# Fitting an antibody to the active-site face of thioredoxin

How does an antibody grip a patch that combines a bulky tryptophan ring, a charged arginine and bare peptide backbone? Each calls for different chemistry, and all lie close together on this target, a thioredoxin from Mycoplasmatota. Structures and outcomes here are computed rather than measured, with each effect judged by comparing predicted interfaces.

Target sequence: MLKELNKEQVLQEIQTGKPKLLVFYAQWCGPCRMYKSSLEEIASKDGLDVLRVDIDAHKEFAGEAGVQSIPFSQVYNNGKLVKQFTGFKPYEVLKQDVQEILK

Starting antibody Fv: VH: EVQLVESGAEVKKPGSSVKVSCKASGYTFTDYDMHWVRQAPGQGLEWMGGIFIEWDKAYYAQKFQGRVTITADESTSTAYMELSSLRSEDTAVYYCARLVQNPHLYFDVWGQGTTVTVSS VL: QSALTQPASVSGSLGQSVTISCTGTSSDFKNLRLVSWYQQHPGKAPNLMIYESFRGSGVSNRFSGSKSGNTASLTISGLQAEDEADYYCSSRGLSPEIVFGGGTKLTVL

Numbering runs sequentially along each chain. At the start, heavy Phe52, heavy Tyr59, light Arg92 and light Pro96 surround target Trp28, while heavy Asp33 forms a salt bridge with target Arg33. Each mutant is compared with its parent, the best design so far.

## 1. Light Arg92

Problem: In CDR-L3, light Arg92 lies against target Trp28. What follows from swapping arginine 92 to leucine?

Solution: The mutant comes out far behind in the prediction, and arginine stays. No reliable pose emerges. Arginine's long chain and flat, charged tip suit an aromatic ring, and leucine probably cannot reproduce that fit.

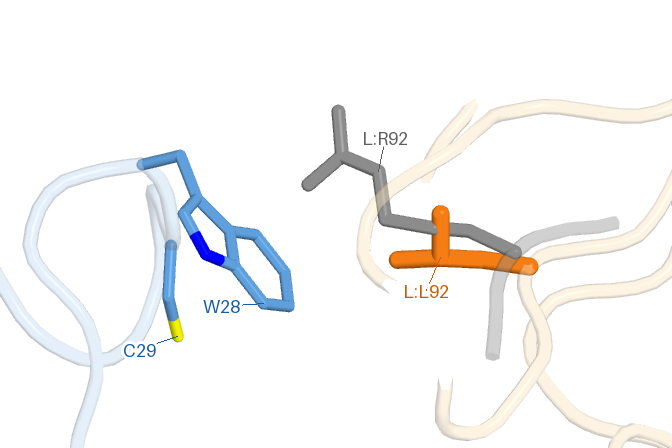
Light arginine 92 (gray) to leucine (orange), overlaid on the parent's pose, with target Trp28 and Cys29 in blue. Each close-up shows one of several predicted models, with close polar atoms joined by dashes; the text follows the consensus of the predictions, so the two can differ.

## 2. Heavy Tyr59

Problem: Heavy Tyr59, in CDR-H2, also rests on target Trp28. How does tyrosine 59 to isoleucine fare?

Solution: This swap falls behind and is dropped. The modelled complex is too uncertain to show new contacts, but a short, branched side chain plausibly covers the tryptophan less well than a broad ring.

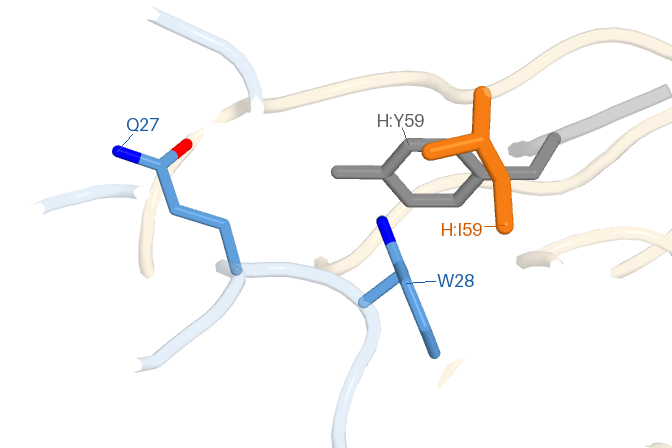
Heavy tyrosine 59 to isoleucine, beside target Gln27 and Trp28.

## 3. Heavy Gln101

Problem: Heavy Gln101, in CDR-H3, sits against target Gly30. What does glutamine 101 to aspartate do?

Solution: The prediction puts the mutant ahead, and it becomes the parent. Aspartate keeps the contact and adds a hydrogen bond to the backbone of target Gly30. Backbone NH groups near the start of a helix are often free to meet a carboxylate, which may explain the gain.

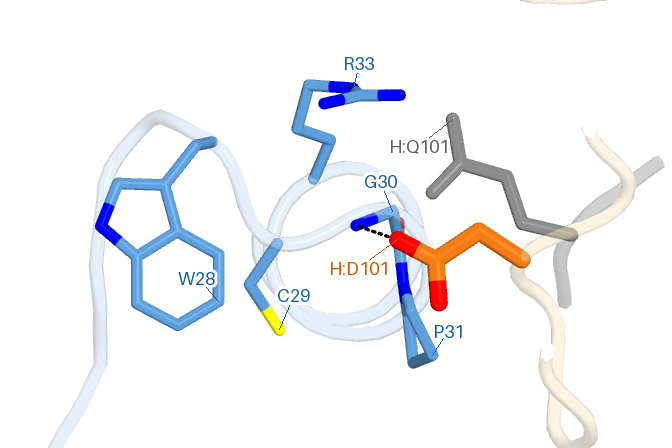
Heavy glutamine 101 to aspartate, with target Trp28, Gly30, Pro31 and Arg33.

## 4. Heavy Phe52

Problem: In this parent, heavy Phe52 of CDR-H2 only grazes target Gln27 and Arg33. What happens with phenylalanine 52 to glutamate?

Solution: The mutant lands far behind, so phenylalanine remains. Although target Arg33 offers an opposite charge, the antibody cannot be placed with confidence. Glutamate may be costly to bury here, especially with acidic heavy Asp33 already serving that arginine.

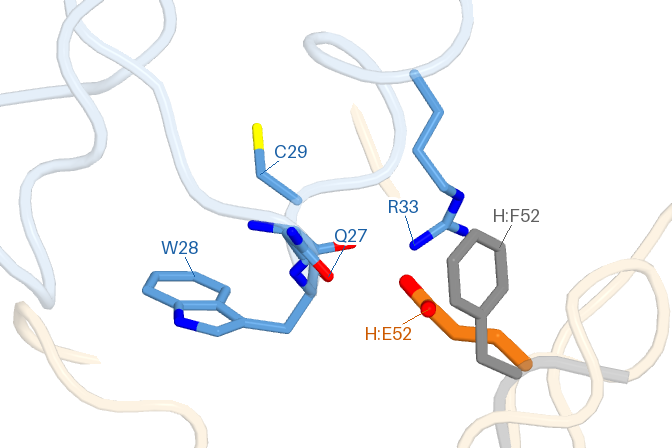
Heavy phenylalanine 52 to glutamate, overlaid on the parent's pose near target Gln27, Trp28 and Arg33.

## 5. Heavy Trp55

Problem: Heavy Trp55, in CDR-H2, leans on target Arg33. How does tryptophan 55 to leucine compare?

Solution: The two come out about level, and the parent is kept. Leucine makes no consistent contact with the target, which suggests that the large ring adds little to predicted binding.

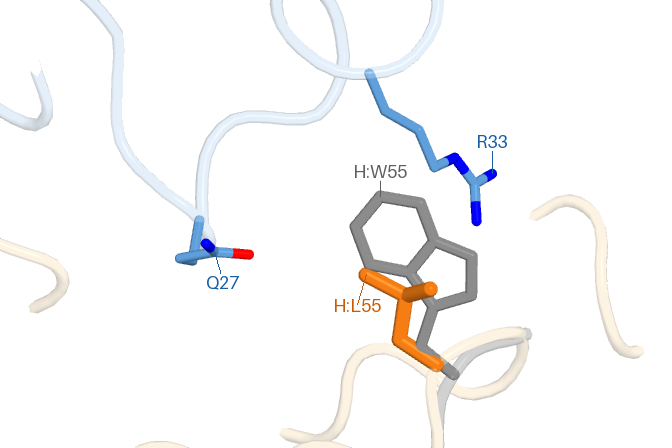
Heavy tryptophan 55 to leucine, with target Gln27 and Arg33.

## 6. Light Arg33

Problem: Light Arg33, in CDR-L1, just brushes target Ser69. What is the effect of arginine 33 to leucine?

Solution: Leucine comes out behind in the prediction and is not kept. It lightly touches target Ser69 and Thr86, but the antibody shifts, and heavy Asp33 loses its salt bridge to target Arg33. A long, positive side chain at this edge may help set the orientation of the whole Fv.

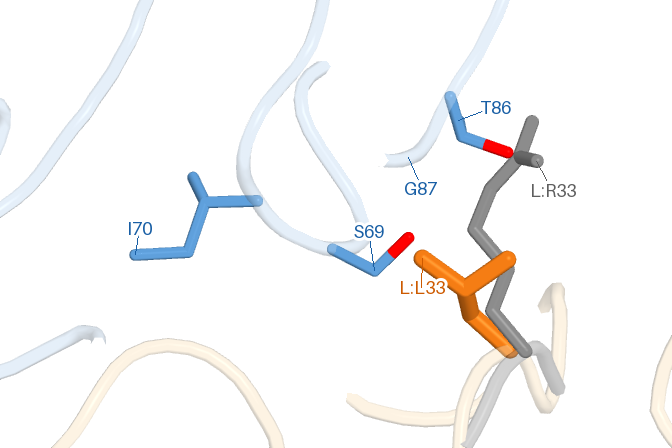
Light arginine 33 to leucine, with the parent overlaid on the mutant's pose near target Ser69 and Thr86.

## 7. Light Gly93

Problem: Light Gly93, in CDR-L3, has only a glancing contact with target Trp28. Where does glycine 93 to lysine leave the design?

Solution: It ends up far behind the parent, which stands. There is no trustworthy pose to inspect. Lysine's length or charge might disturb the loop between light Arg92 and Leu94, both of which meet the target.

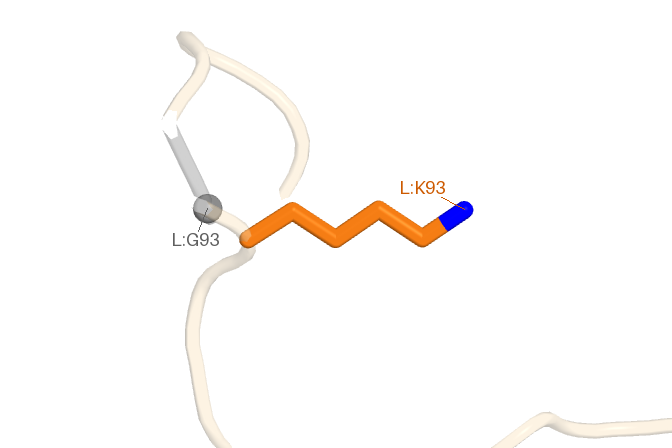
Light glycine 93 to lysine, with no target residue near enough to be drawn.

## 8. Heavy Pro103

Problem: Heavy Pro103, in CDR-H3, skims target Pro31. What comes of proline 103 to glycine?

Solution: This mutant comes out far ahead in the prediction and takes over as parent. Glycine touches target Pro31 just as faintly, so the contacts do not explain the result. Removing proline's backbone constraint may let the loop settle more comfortably.

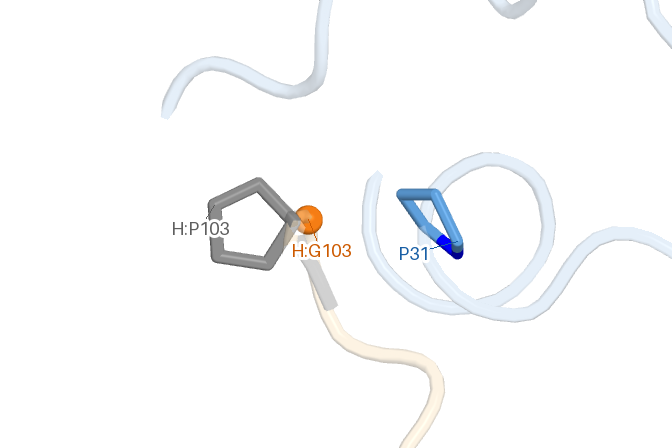
Heavy proline 103 to glycine, beside target Pro31.

## 9. Heavy Asp101

Problem: Heavy Asp101 nestles against target Gly30 and hydrogen bonds to its backbone. How does aspartate 101 to methionine fare?

Solution: Methionine drops the design far behind, and aspartate is retained. The pose becomes uncertain. Methionine is a poor hydrogen-bond acceptor, and since glutamine also trails aspartate, the site seems to prefer a short, negatively charged acceptor.

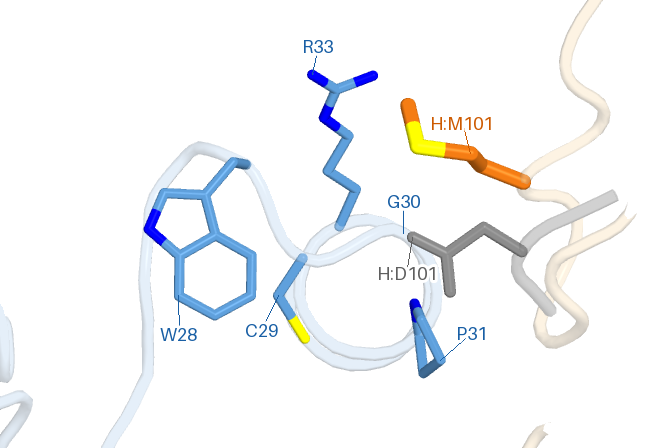
Heavy aspartate 101 to methionine, with target Cys29, Gly30 and Pro31.

## 10. Light Pro96

Problem: Light Pro96, in CDR-L3, presses against target Trp28. What does proline 96 to methionine do?

Solution: The prediction places this mutant far behind, so proline stays. No convincing arrangement of the complex appears. Proline likely both shapes the loop and offers the tryptophan a compact ring, roles that flexible methionine would fill poorly.

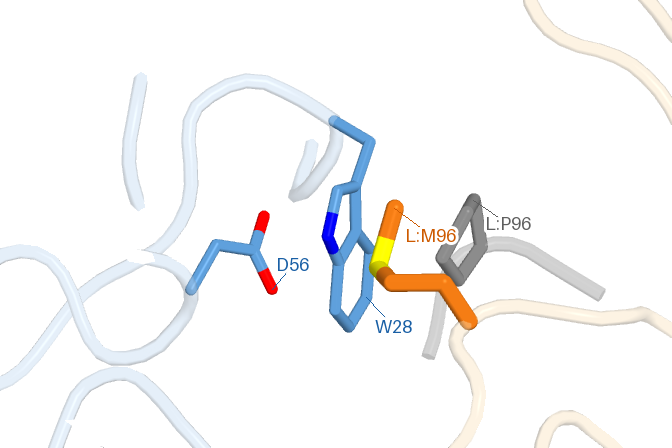
Light proline 96 to methionine, overlaid on the parent's pose with target Trp28 and Asp56.

## 11. Light Gly93

Problem: Light Gly93 still lies at the fringe of target Trp28. What happens with glycine 93 to serine?

Solution: The result is roughly a tie, and glycine is kept. Serine makes the same faint contact. Glycine itself therefore seems unnecessary, and the trouble with lysine, though seen in an earlier parent, more likely reflects size or charge.

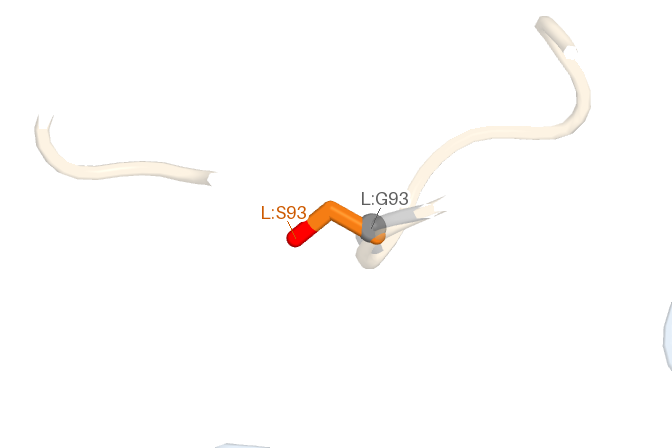
Light glycine 93 to serine, with no target residue within drawing range.

## 12. Heavy Phe52

Problem: In the current parent, heavy Phe52 fits against target Trp28 and Arg33. How does phenylalanine 52 to isoleucine compare?

Solution: Isoleucine comes out ahead and is carried forward. It rests on target Arg33, no longer on Trp28, while heavy Trp55 gains contact with target Gln27. Taken with the glutamate mutant, this suggests a preference for a nonpolar side chain, with a smaller one perhaps giving its neighbors room.

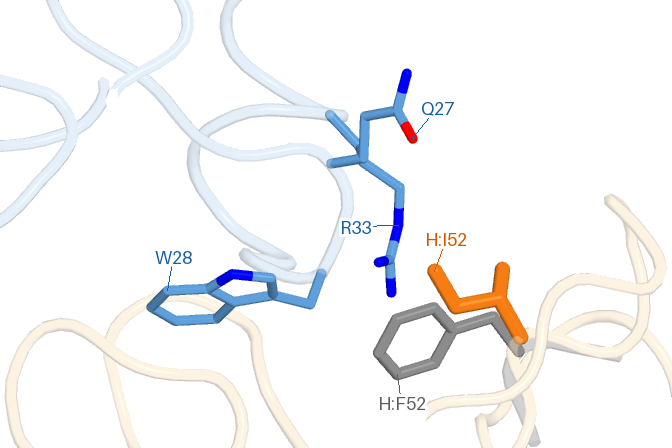
Heavy phenylalanine 52 to isoleucine, among target Gln27, Trp28 and Arg33.

## 13. Heavy Trp55

Problem: Heavy Trp55 now spans target Gln27 and Arg33. What follows from tryptophan 55 to tyrosine?

Solution: Mutant and parent run about even, and tryptophan remains. Tyrosine covers the same target residues, and heavy Ile52 picks up contact with target Trp28 without a clear benefit. As with leucine, position 55 appears tolerant.

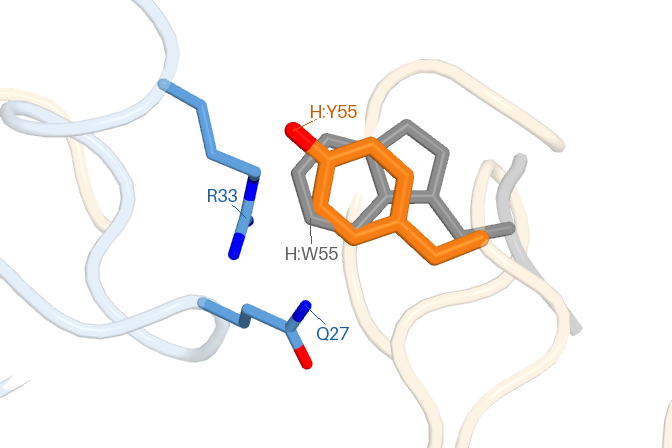
Heavy tryptophan 55 to tyrosine, beside target Gln27 and Arg33.

## 14. Light Arg92

Problem: Light Arg92 continues to flank target Trp28. What is the effect of arginine 92 to valine?

Solution: Valine comes out far behind in the prediction and is set aside. Like leucine, it yields no dependable pose. Hydrophobicity alone seems insufficient, so arginine may contribute reach or a cation–π attraction to the ring.

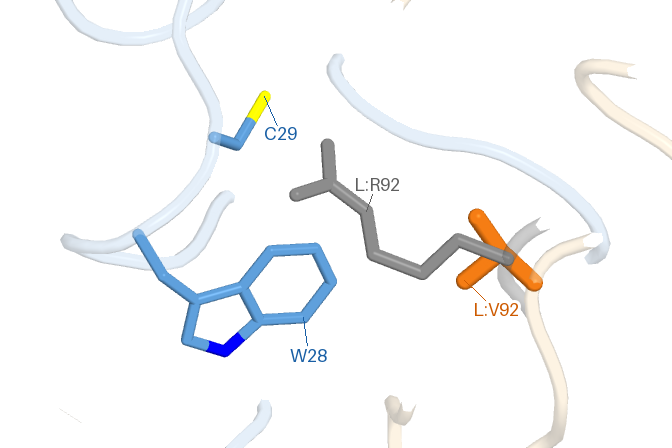
Light arginine 92 to valine, overlaid on the parent's pose near target Trp28 and Cys29.

## 15. Light Arg33

Problem: Light Arg33 makes marginal contact with target Ser69. Where does arginine 33 to lysine leave the design?

Solution: It stays about level, and the parent is unchanged. Lysine brushes target Ser69 much as arginine does. Given the setback with leucine, length or positive charge probably matters more here than the exact end group.

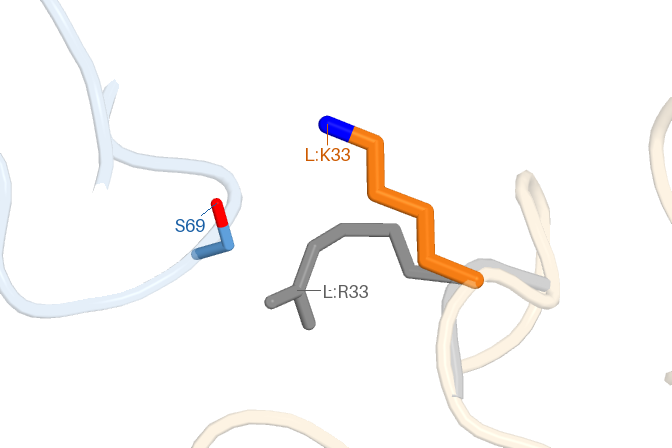
Light arginine 33 to lysine, with target Ser69.

## What this target wants

The best design carries three heavy-chain swaps: phenylalanine 52 to isoleucine, glutamine 101 to aspartate and proline 103 to glycine. It comes out far ahead of the start, with a confidently predicted interface.

Final sequence: VH: EVQLVESGAEVKKPGSSVKVSCKASGYTFTDYDMHWVRQAPGQGLEWMGGIIIEWDKAYYAQKFQGRVTITADESTSTAYMELSSLRSEDTAVYYCARLVDNGHLYFDVWGQGTTVTVSS VL: QSALTQPASVSGSLGQSVTISCTGTSSDFKNLRLVSWYQQHPGKAPNLMIYESFRGSGVSNRFSGSKSGNTASLTISGLQAEDEADYYCSSRGLSPEIVFGGGTKLTVL

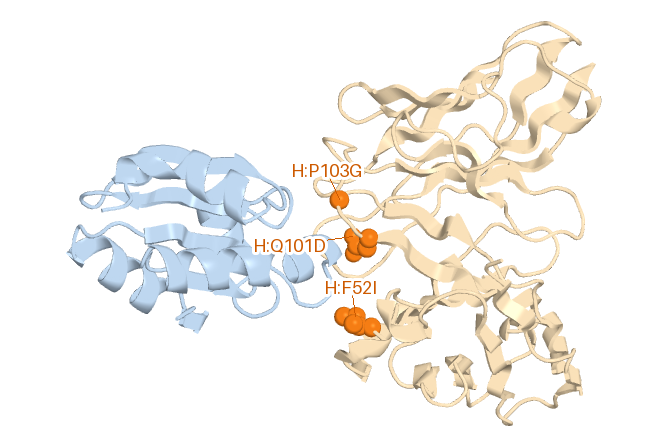
The final complex, with the target pale blue, the antibody pale orange and side chains that differ from the start as orange spheres.

The predictions favor enclosing target Trp28 with an aromatic ring at heavy 59, arginine at light 92 and proline at light 96. In the final model, heavy Tyr59 also hydrogen bonds to target Gln27. Short acids supply other polar anchors: heavy Asp101 meets the backbone of target Gly30, and heavy Asp33 pairs with target Arg33. Light Leu94 lies against target Ile55 and the loop from Val67 to Ile70, though neither it nor heavy Asp33 is tested by a swap.

Around this core, the predictions favor a compact nonpolar residue at heavy 52, glycine at heavy 103, a small residue at light 93 and a long, positive one at light 33. Heavy 55 accepts tryptophan, tyrosine or leucine. They disfavor aliphatic replacements at heavy 59 and light 92, methionine at heavy 101 or light 96, glutamate at heavy 52, lysine at light 93 and leucine at light 33.